PBS lyase and an antibody Fv: residue changes in question and answer

Target, PBS lyase from Calothrix sp. 336/3 (possibly one domain of it): MALSNESDENLSRRAIQSKEDAMEAWQKWLSWGENDKVGAALIDKIASFGLGDPEIIEFLEGRTTSGIPMIRLAASDALTRLAAQGDVLAIAASQRCQKHHRL

Starting antibody, heavy chain (HC) and light chain (LC), each numbered sequentially from its first residue: VH: EVQLQQSGTVLARPGASVKMSCKASGYTFGDYNIHWVKQRPGQGLEWIGTIGMGFPLTSYNQKFKGKAKLTAVTSASTAYMEVSSLTNEDSAVYYCTRRQQRNGVLRVYWGQGTSVTVSS VL: DVLMTQTPLSLPVSLGDQASISCRSSQSLLDDDGDNSLEWYLQKPGQSPKLLIYKASNRNSGVPDRFSGSGSGTDFTLKISRVEAEDLGVYYCFQSKENPTFGGGTKLEIK

Here is the predicted structure of the unmutated complex.
């Protein structure tokens, strides 16, 4: 897997056809990206492959404690949507995130 | 006050493996990749690979595929690199590094390095 | 892989001299935004590398203005207008346009 520098604009326009494509774009954004809106959009793209995928659910749960507000919110929203679709792992992850975020 | 604290010096025998650590503090560990860099005594820098957090997505320099294995434990804010089948060519200082690019400004943080000596 | 060739390998100077270090890449380092994915690092003995210049010409915070980077595409130069003792060490160029690679290094040392 190549780790080439790719602009935020190109990452946001990338044709993402698989889980692997989405995760490659995410790794490039983590390495070189500057625009948090692009990062959040990549979270949504990754989540679109997440129904029934424990690895994506775990990834999204990890992003709910991001220090980057747009990433944190996108991850929480994605888990809520997957939970609403009946994904058992997303339901459990969403419940854990609610407990951690209680003051 | 981002810090990357690496594990201590390793003396190893040929054929063994070593697993070294890079503990991060001062930021949310999963927000940035960890890159690993090798430097043999008196020589230049080589990129080994990069690990993304929370999902085992790794990119390796082809030279190090099968030699190095990158992992991470998010709950411990720690990245690991295991170097296997050690030879004298693996004697080096190994660095972990993290990059942050925001608003056109780049910041790069380096660990202090882990020295590995493989005695024949 | 992108090959990064630095010259010279060793650069002996007197304090106060100007120093010039060249880095050539085997392919263009311009990214999609028109920025060069090229950095310069200084490594002093026993220390981790430290970022001096990014995007070919941007000085990192705290780097004195006697350091300047220039070039685009495949040919890049780091200049130090007046070498001081704290500038001695090994300089590396680094590219991230493709899988990251470093130049071979240039040792800046006293004559």
């Amino acid at each position: 897997m190549a780790l080439s520098n790719e602009s935020d604009e190109n990452l946001s326009r990338r044709a993402i056809q698989s889980k692997e494509d989405a995760m490659e774009a995410w790794q490039k954004w983590l390495s070189w990206g500057e625009n948090d809106k692009v990062g959040a959009a990549l979270i949504d793209k990754i989540a679109s492959f997440g129904l029934g995928d424990p690895e994506i659910i775990e990834f999204l749960e990890g992003r709910t404690t991001s220090g980057i507000p747009m990433i944190r919110l996108a991850a929480s929203d994605a888990l809520t949507r997957l939970a609403a679709q009946g994904d058992v792992l997303a339901i459990a992850a969403s419940q854990r995130c609610q407990k951690h975020h209680r003051l | 006050e981002v810090q990357l604290q690496q594990s201590g010096t390793v003396l190893a025998r040929p054929g063994a493996s070593v697993k070294m650590s890079c503990k991060a503090s001062g930021y949310t560990f999963g927000d940035y990749n960890i890159h690993w860099v090798k430097q043999r005594p008196g020589q230049g820098l080589e990129w080994i690979g990069t690990i993304g957090m929370g999902f085992p997505l790794t990119s390796y320099n082809q030279k190090f595929k099968g030699k190095a294995k990158l992992t991470a434990v998010t709950s411990a804010s720690t990245a690991y690199m295991e170097v296997s089948s050690l030879t004298n060519e693996d004697s080096a200082v190994y660095y972990c590094t993290r990059r942050q690019q925001r608003n056109g400004v780049l910041r790069v943080y380096w660990g202090q390095g882990t020295s590995v000596t493989v005695s024949s | 892989d992108v090959l990064m060739t630095q010259t010279p390998l060793s650069l002996p100077v007197s304090l106060g001299d100007q120093a010039s270090i060249s880095c050539r890449s085997s392919q263009s380092l311009l990214d999609d935004d028109g920025d060069n994915s090229l950095e310069w690092y200084l490594q002093k003995p026993g220390q981790s590398p430290k970022l001096l210049i990014y995007k070919a010409s941007n000085r990192n915070s705290g780097v004195p203005d006697r350091f300047s980077g220039s070039g685009s595409g495949t040919d890049f130069t780091l200049k130090i207008s007046r070498v001081e003792a704290e500038d001695l060490g090994v300089y590396y160029c680094f590219q991230s346009k493709e899988n990251p690679t470093f130049g071979g290094g240039t040792k800046l040392e006293i004559k």

All structures here are computed models, and every binding outcome is judged from those models and their interface scores, not measured.

Q: The starting design is the first running best. In CDR-H3, HC G104 makes a hydrogen bond through its backbone to target E34. What does the replacement G104A do?

A: The mutant ranks about the same, so the starting design stays. A104 only grazes E34, and the hydrogen bond is gone from the model. Contacts from HC F55 to target K19 and from LC K97 to target N5 disappear too. The contacts don't explain why these losses cost so little.

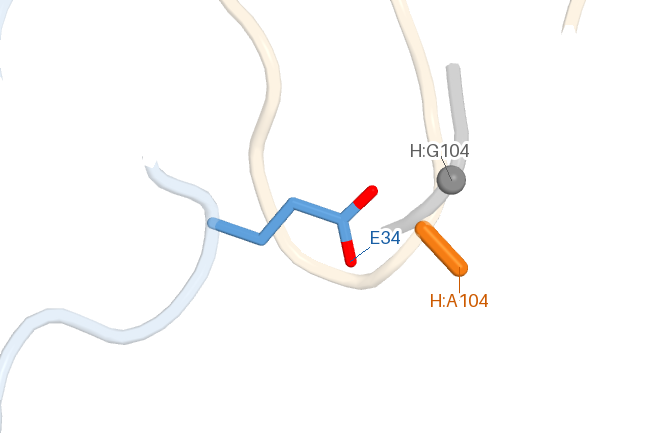
Close-up of HC G104A near target E34, with the old side chain in gray, the new one in orange and the target in blue. Each close-up shows one of several predicted models, with close polar atoms joined by dashes; some don't hold up in repeat predictions, and the text doesn't count them.

Q: HC T58, in CDR-H2, makes only slight contact with target M1 and Q27. What if a larger, greasy side chain takes its place, as in T58I?

A: There is no real change in predicted binding, and the running best is kept. I58 still touches Q27 only lightly and no longer reaches M1. The side chain probably matters little here because it has so little contact in either form.

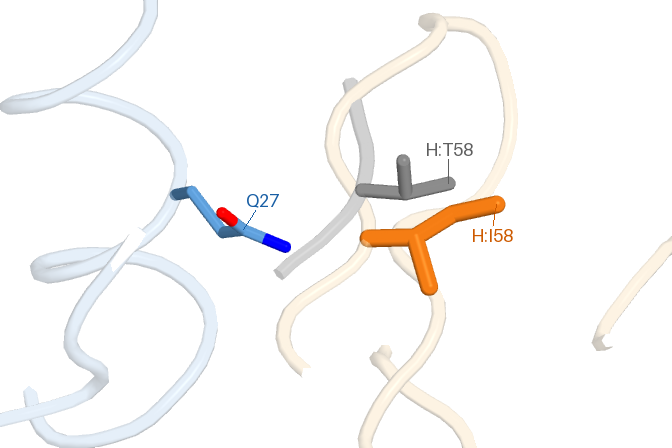
Close-up of HC T58I near target Q27.

Q: LC K55, in CDR-L2, forms a salt bridge with target E34. Can a big aromatic ring do the same job, as in K55W?

A: The mutant is predicted to impair binding and is not carried forward. W55 still packs against E34, but tryptophan has no charge to pair with the acid, which is the likely reason for the drop. HC D31 also loses its packing on target I68.

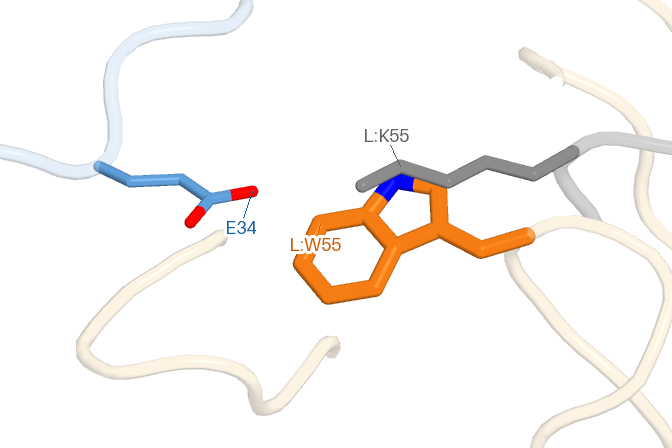
Close-up of LC K55W near target E34.

Q: HC N33 sits in CDR-H1. Its side chain hydrogen-bonds to the backbone of target Q27 and to S31, and it packs on L30. What happens when this polar residue becomes nonpolar, as in N33V?

A: The replacement is computed to be favorable, and this mutant becomes the running best. V33 gives up both hydrogen bonds but packs on L30 and S31, while HC H35 now packs on target W32. A nonpolar side chain probably suits L30 better than asparagine does.

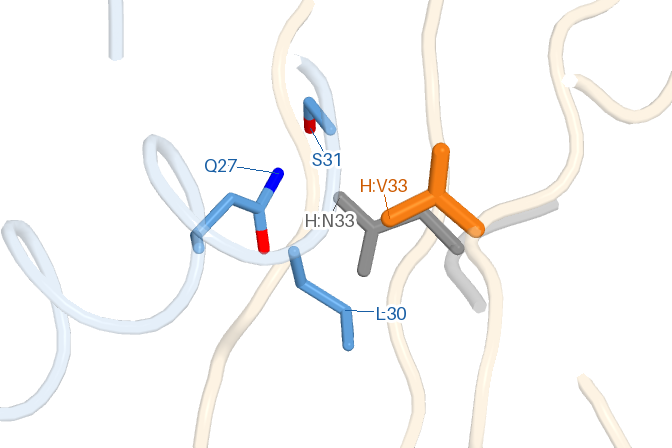
Close-up of HC N33V near target Q27, L30 and S31.

Q: Two CDR-H2 residues change together, M53I + L57K on HC. M53 barely meets target F59. L57 packs on M23 and Q27, and its backbone hydrogen-bonds to Q27. How does the pair fare?

A: It ranks level with the running best, which stays in place. I53 now packs on F59, while K57 keeps the backbone hydrogen bond but loses its packing on M23 and Q27. Gains and losses may offset each other, though the pair can't show what either replacement does alone.

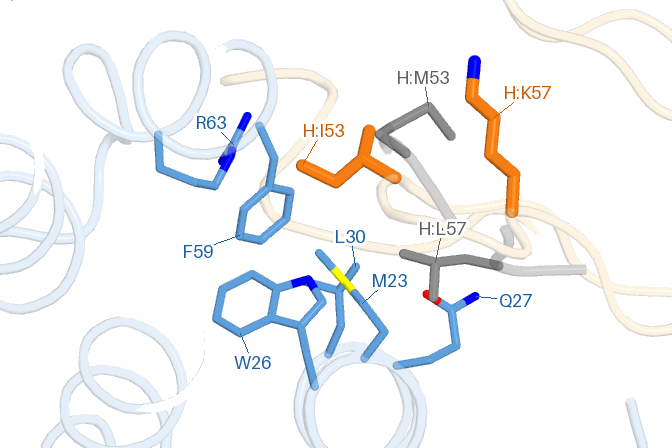
Close-up of HC M53I and L57K, with target M23, W26, Q27, L30, F59 and R63.

Q: HC L106, in CDR-H3, has no steady contact with the target. Does it matter if it becomes a lysine, L106K?

A: It does: the mutant is predicted to bind more tightly and becomes the running best. K106 shows no steady contact of its own in this model. Around it, HC Q101 gains hydrogen bonds to the backbone of target S31 and G33 and packs on W32, while HC R102 loses its salt bridge with D36 and G104 its hydrogen bond to E34. A positive charge near the acidic E34 and D36 may help, but the contacts don't settle it.

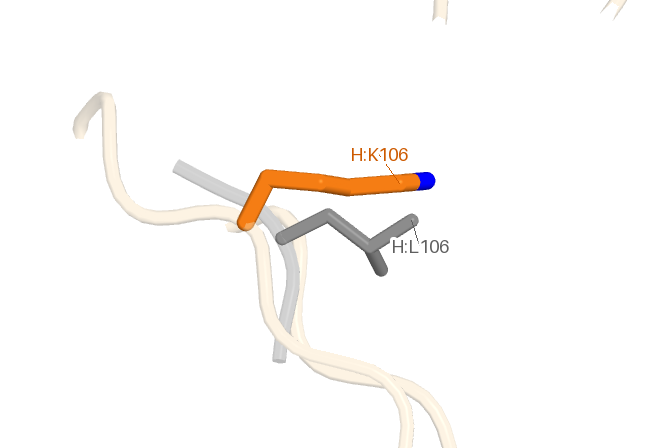
Close-up of HC L106K, with no target residue close enough to be drawn.

Q: HC Q101, also in CDR-H3, now hydrogen-bonds through its side chain to the backbone of target S31 and G33, and packs on W32 and E34. Can methionine, of similar length, replace it in Q101M?

A: This mutant is far inferior by the score, and the running best is unchanged. M101 keeps only its packing on E34, and HC R102 loses contacts with L30 and E34. Methionine lacks glutamine's polar amide group, which probably explains the lost hydrogen bonds.

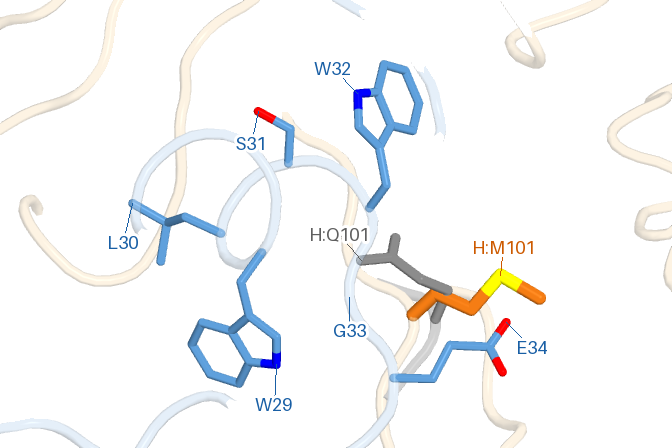
Close-up of HC Q101M near target W29, L30, S31, W32, G33 and E34.

Q: Two CDR-L1 residues change together, D33N + S37Y on LC. D33 packs on target S7 but lies near E9, another negative charge. S37 hydrogen-bonds to N5. What does the pair do?

A: Together they are predicted to improve binding, and the mutant becomes the running best. N33 hydrogen-bonds to S7, and Y37 packs on N5 and hydrogen-bonds to the backbone of S7. Removing a negative charge near E9 probably helps, but the two replacements were not separated.

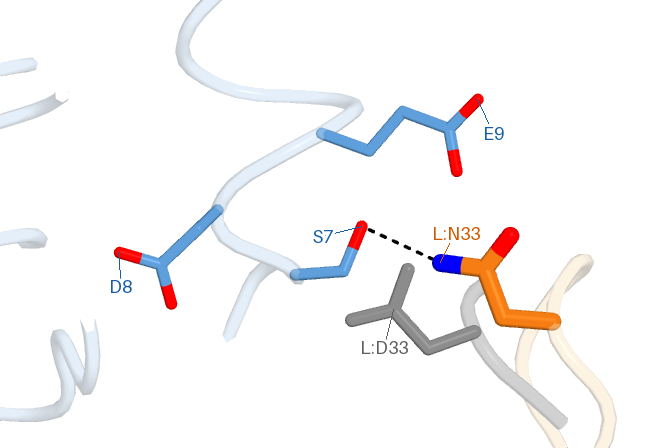
Close-up of LC D33N near target S7, D8 and E9.

Q: HC D31, in CDR-H1, forms a salt bridge with target R63, hydrogen-bonds to S66 and the backbone of G67, and packs on S66 and I68. HC L57 packs on M23, and its backbone hydrogen-bonds to Q27. What if both become large aromatics, D31F + L57W?

A: The mutant is predicted to bind much more weakly and is dropped. F31 packs on G62, R63, T65 and S66, and W57 on L3 and Q27, but the salt bridge and the listed hydrogen bonds of both positions are gone. Phenylalanine has no charge to offer R63, a likely part of the loss, though the share of each replacement is unknown.

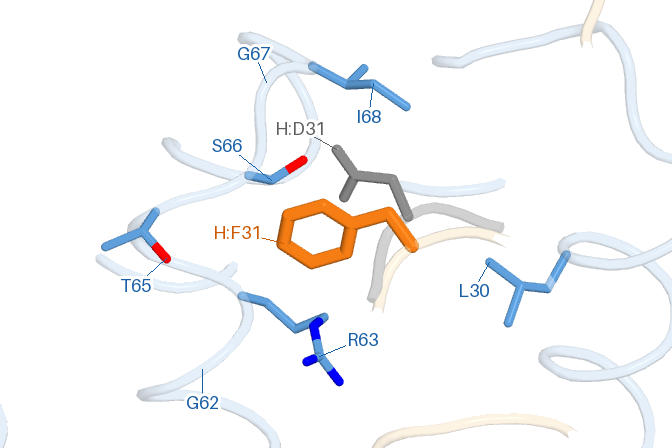
Close-up of HC D31F near target L30, G62, R63, T65, S66, G67 and I68.

Q: With D31 back in place and its contacts intact, what follows from D31H + R99L? R99, in CDR-H3, packs on target W32.

A: Binding is computed to be far less favorable, so the running best stands. The model doesn't place the mutant reliably enough to read new contacts. Histidine is at best weakly positive, so it can't replace aspartate's negative charge opposite R63, but R99L may share the blame.

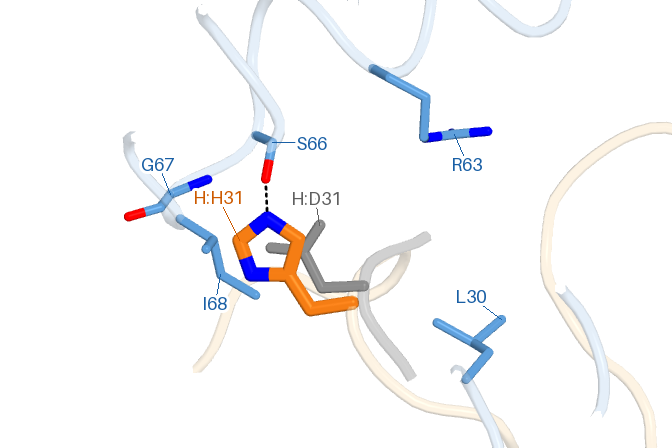
Close-up of HC D31H near target L30, R63, S66, G67 and I68.

Q: What if D31 changes alone, to a small polar residue that can still hydrogen-bond, as in D31S?

A: This mutant also ranks far worse, and the running best remains. Again the predicted placement is too uncertain to list contacts. With nothing else altered, the loss belongs to this position; the likely reason is that serine has no charge to pair with R63.

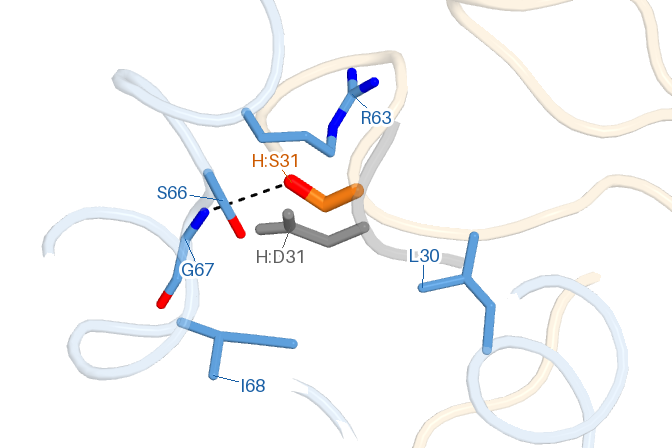
Close-up of HC D31S near target L30, R63, S66, G67 and I68.

Q: HC V33 packs on target L30 and S31, and LC Y37 packs on N5 and hydrogen-bonds to the backbone of S7. What do two small changes do together, HC V33I + LC Y37F?

A: They are predicted to impair binding badly, and the mutant is set aside. I33 keeps its neighbors and adds Q27, while F37 keeps N5 but loses the hydrogen bond to S7, as expected without tyrosine's hydroxyl. Several nearby HC hydrogen bonds also vanish, and the pair doesn't show which replacement is responsible.

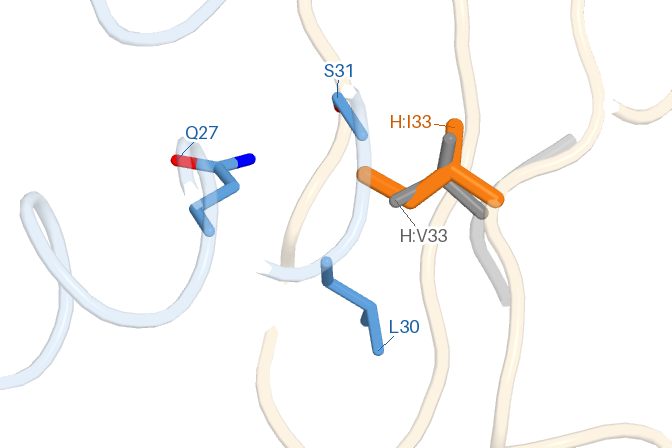
Close-up of HC V33I near target Q27, L30 and S31.

Q: In CDR-L3, LC S96 hydrogen-bonds to target N5 through both backbone and side chain and packs on W32, while K97 only skims S4 and N5. What comes of S96Q + K97Y?

A: The mutant is much inferior by the score, and the running best holds. Q96 still packs on W32 but loses both hydrogen bonds to N5; Y97 gains one there through its backbone. The longer glutamine may fit less well than serine, but the blame can't be divided.

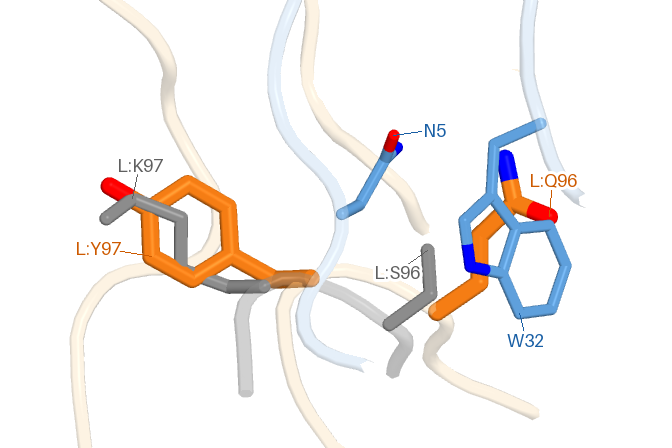
Close-up of LC S96Q and K97Y near target N5 and W32.

Q: HC M53 and P56, both in CDR-H2, have no steady contact with the target. Can M53I + P56G make any difference?

A: The pair ranks better and becomes the running best. I53 only brushes L30, and G56 touches nothing steadily. Elsewhere, HC T58 gains a backbone hydrogen bond with target M1, Q101 one to the backbone of S31, and R102 one to the backbone of G33. Glycine's flexibility might let the loop settle differently, but the contacts don't prove it or divide the credit.

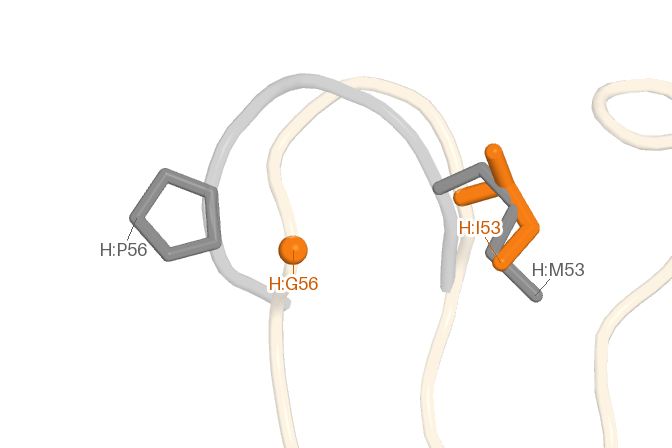
Close-up of HC M53I and P56G, with no target residue close enough to be drawn.

Q: HC F55, in CDR-H2, packs on target M23, W26, I46, E55 and F59. HC K106 now forms a salt bridge with E34. What happens when both side chains are lost, in F55G + K106L?

A: Predicted binding falls sharply, and the running best is kept. G55 barely reaches F59, and L106 has no steady contact. Glycine has no side chain to fill a largely greasy site, and leucine can't pair with an acid; both probably hurt, in unknown proportion.

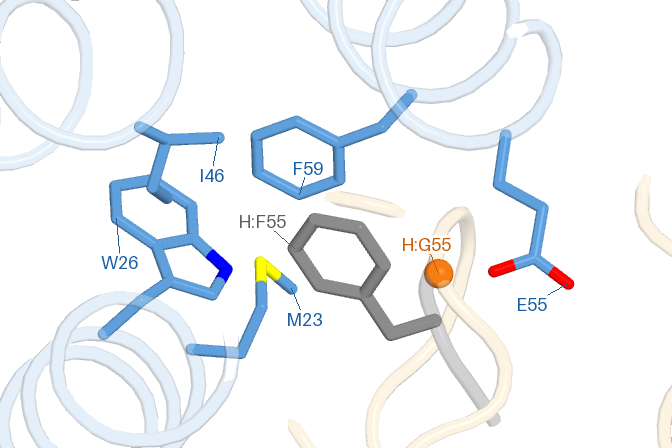
Close-up of HC F55G near target M23, W26, I46, E55 and F59.

Q: HC Y32, in CDR-H1, barely meets target L30. HC L57 packs on M1, M23 and Q27, with its backbone hydrogen-bonded to Q27. How does Y32K + L57Y perform?

A: It is predicted to bind far more weakly and is not adopted. K32 touches nothing steadily, and Y57 packs on E24 and Q27 but loses M1, M23 and the backbone hydrogen bond. HC D31 also loses its salt bridge with R63. A new positive charge near R63 could contribute, but the pair leaves that open.

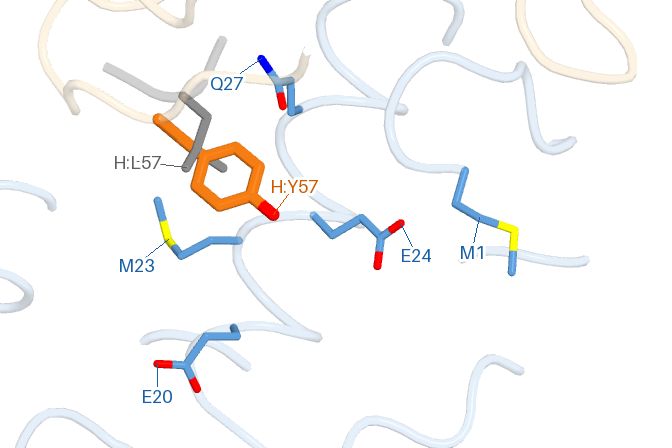
Close-up of HC L57Y near target M1, E20, M23, E24 and Q27.

The overall best is therefore the M53I + P56G mutant, which also carries HC N33V and L106K and LC D33N and S37Y. It is predicted to bind far more tightly than the starting design: VH: EVQLQQSGTVLARPGASVKMSCKASGYTFGDYVIHWVKQRPGQGLEWIGTIGIGFGLTSYNQKFKGKAKLTAVTSASTAYMEVSSLTNEDSAVYYCTRRQQRNGVKRVYWGQGTSVTVSS VL: DVLMTQTPLSLPVSLGDQASISCRSSQSLLDDNGDNYLEWYLQKPGQSPKLLIYKASNRNSGVPDRFSGSGSGTDFTLKISRVEAEDLGVYYCFQSKENPTFGGGTKLEIK

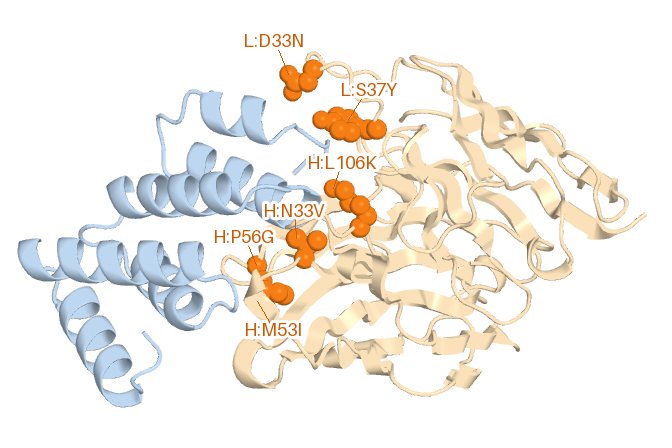
The whole final complex, with the target in pale blue, the binder in pale orange and the side chains that differ from the start as orange spheres.

What does this target want from a binder? The predictions favor a negative charge at HC 31, facing target R63: serine alone fails there, and phenylalanine and histidine fail in company. They favor positive charge near target E34, from LC K55 and HC K106. At HC 101 they favor a polar side chain that can reach the backbone of S31 and G33; methionine is a poor substitute.

Greasy contacts matter too. A large aromatic at HC 55 suits the site around M23, W26, I46 and F59, though its loss was tested only alongside K106L. Valine at HC 33 is preferred to asparagine beside L30; isoleucine remains unresolved. Leucine at HC 57 looks safest, since tryptophan and tyrosine appear only in failing pairs and lysine in a neutral one.

On LC, asparagine at 33 and tyrosine at 37 are favored as a pair near S7 and E9, and S96 with K97 is best left alone near N5. HC G104A and T58I change little. Above all, avoid removing the charge at HC 31 or the polar group at HC 101, the two single replacements with the largest predicted losses.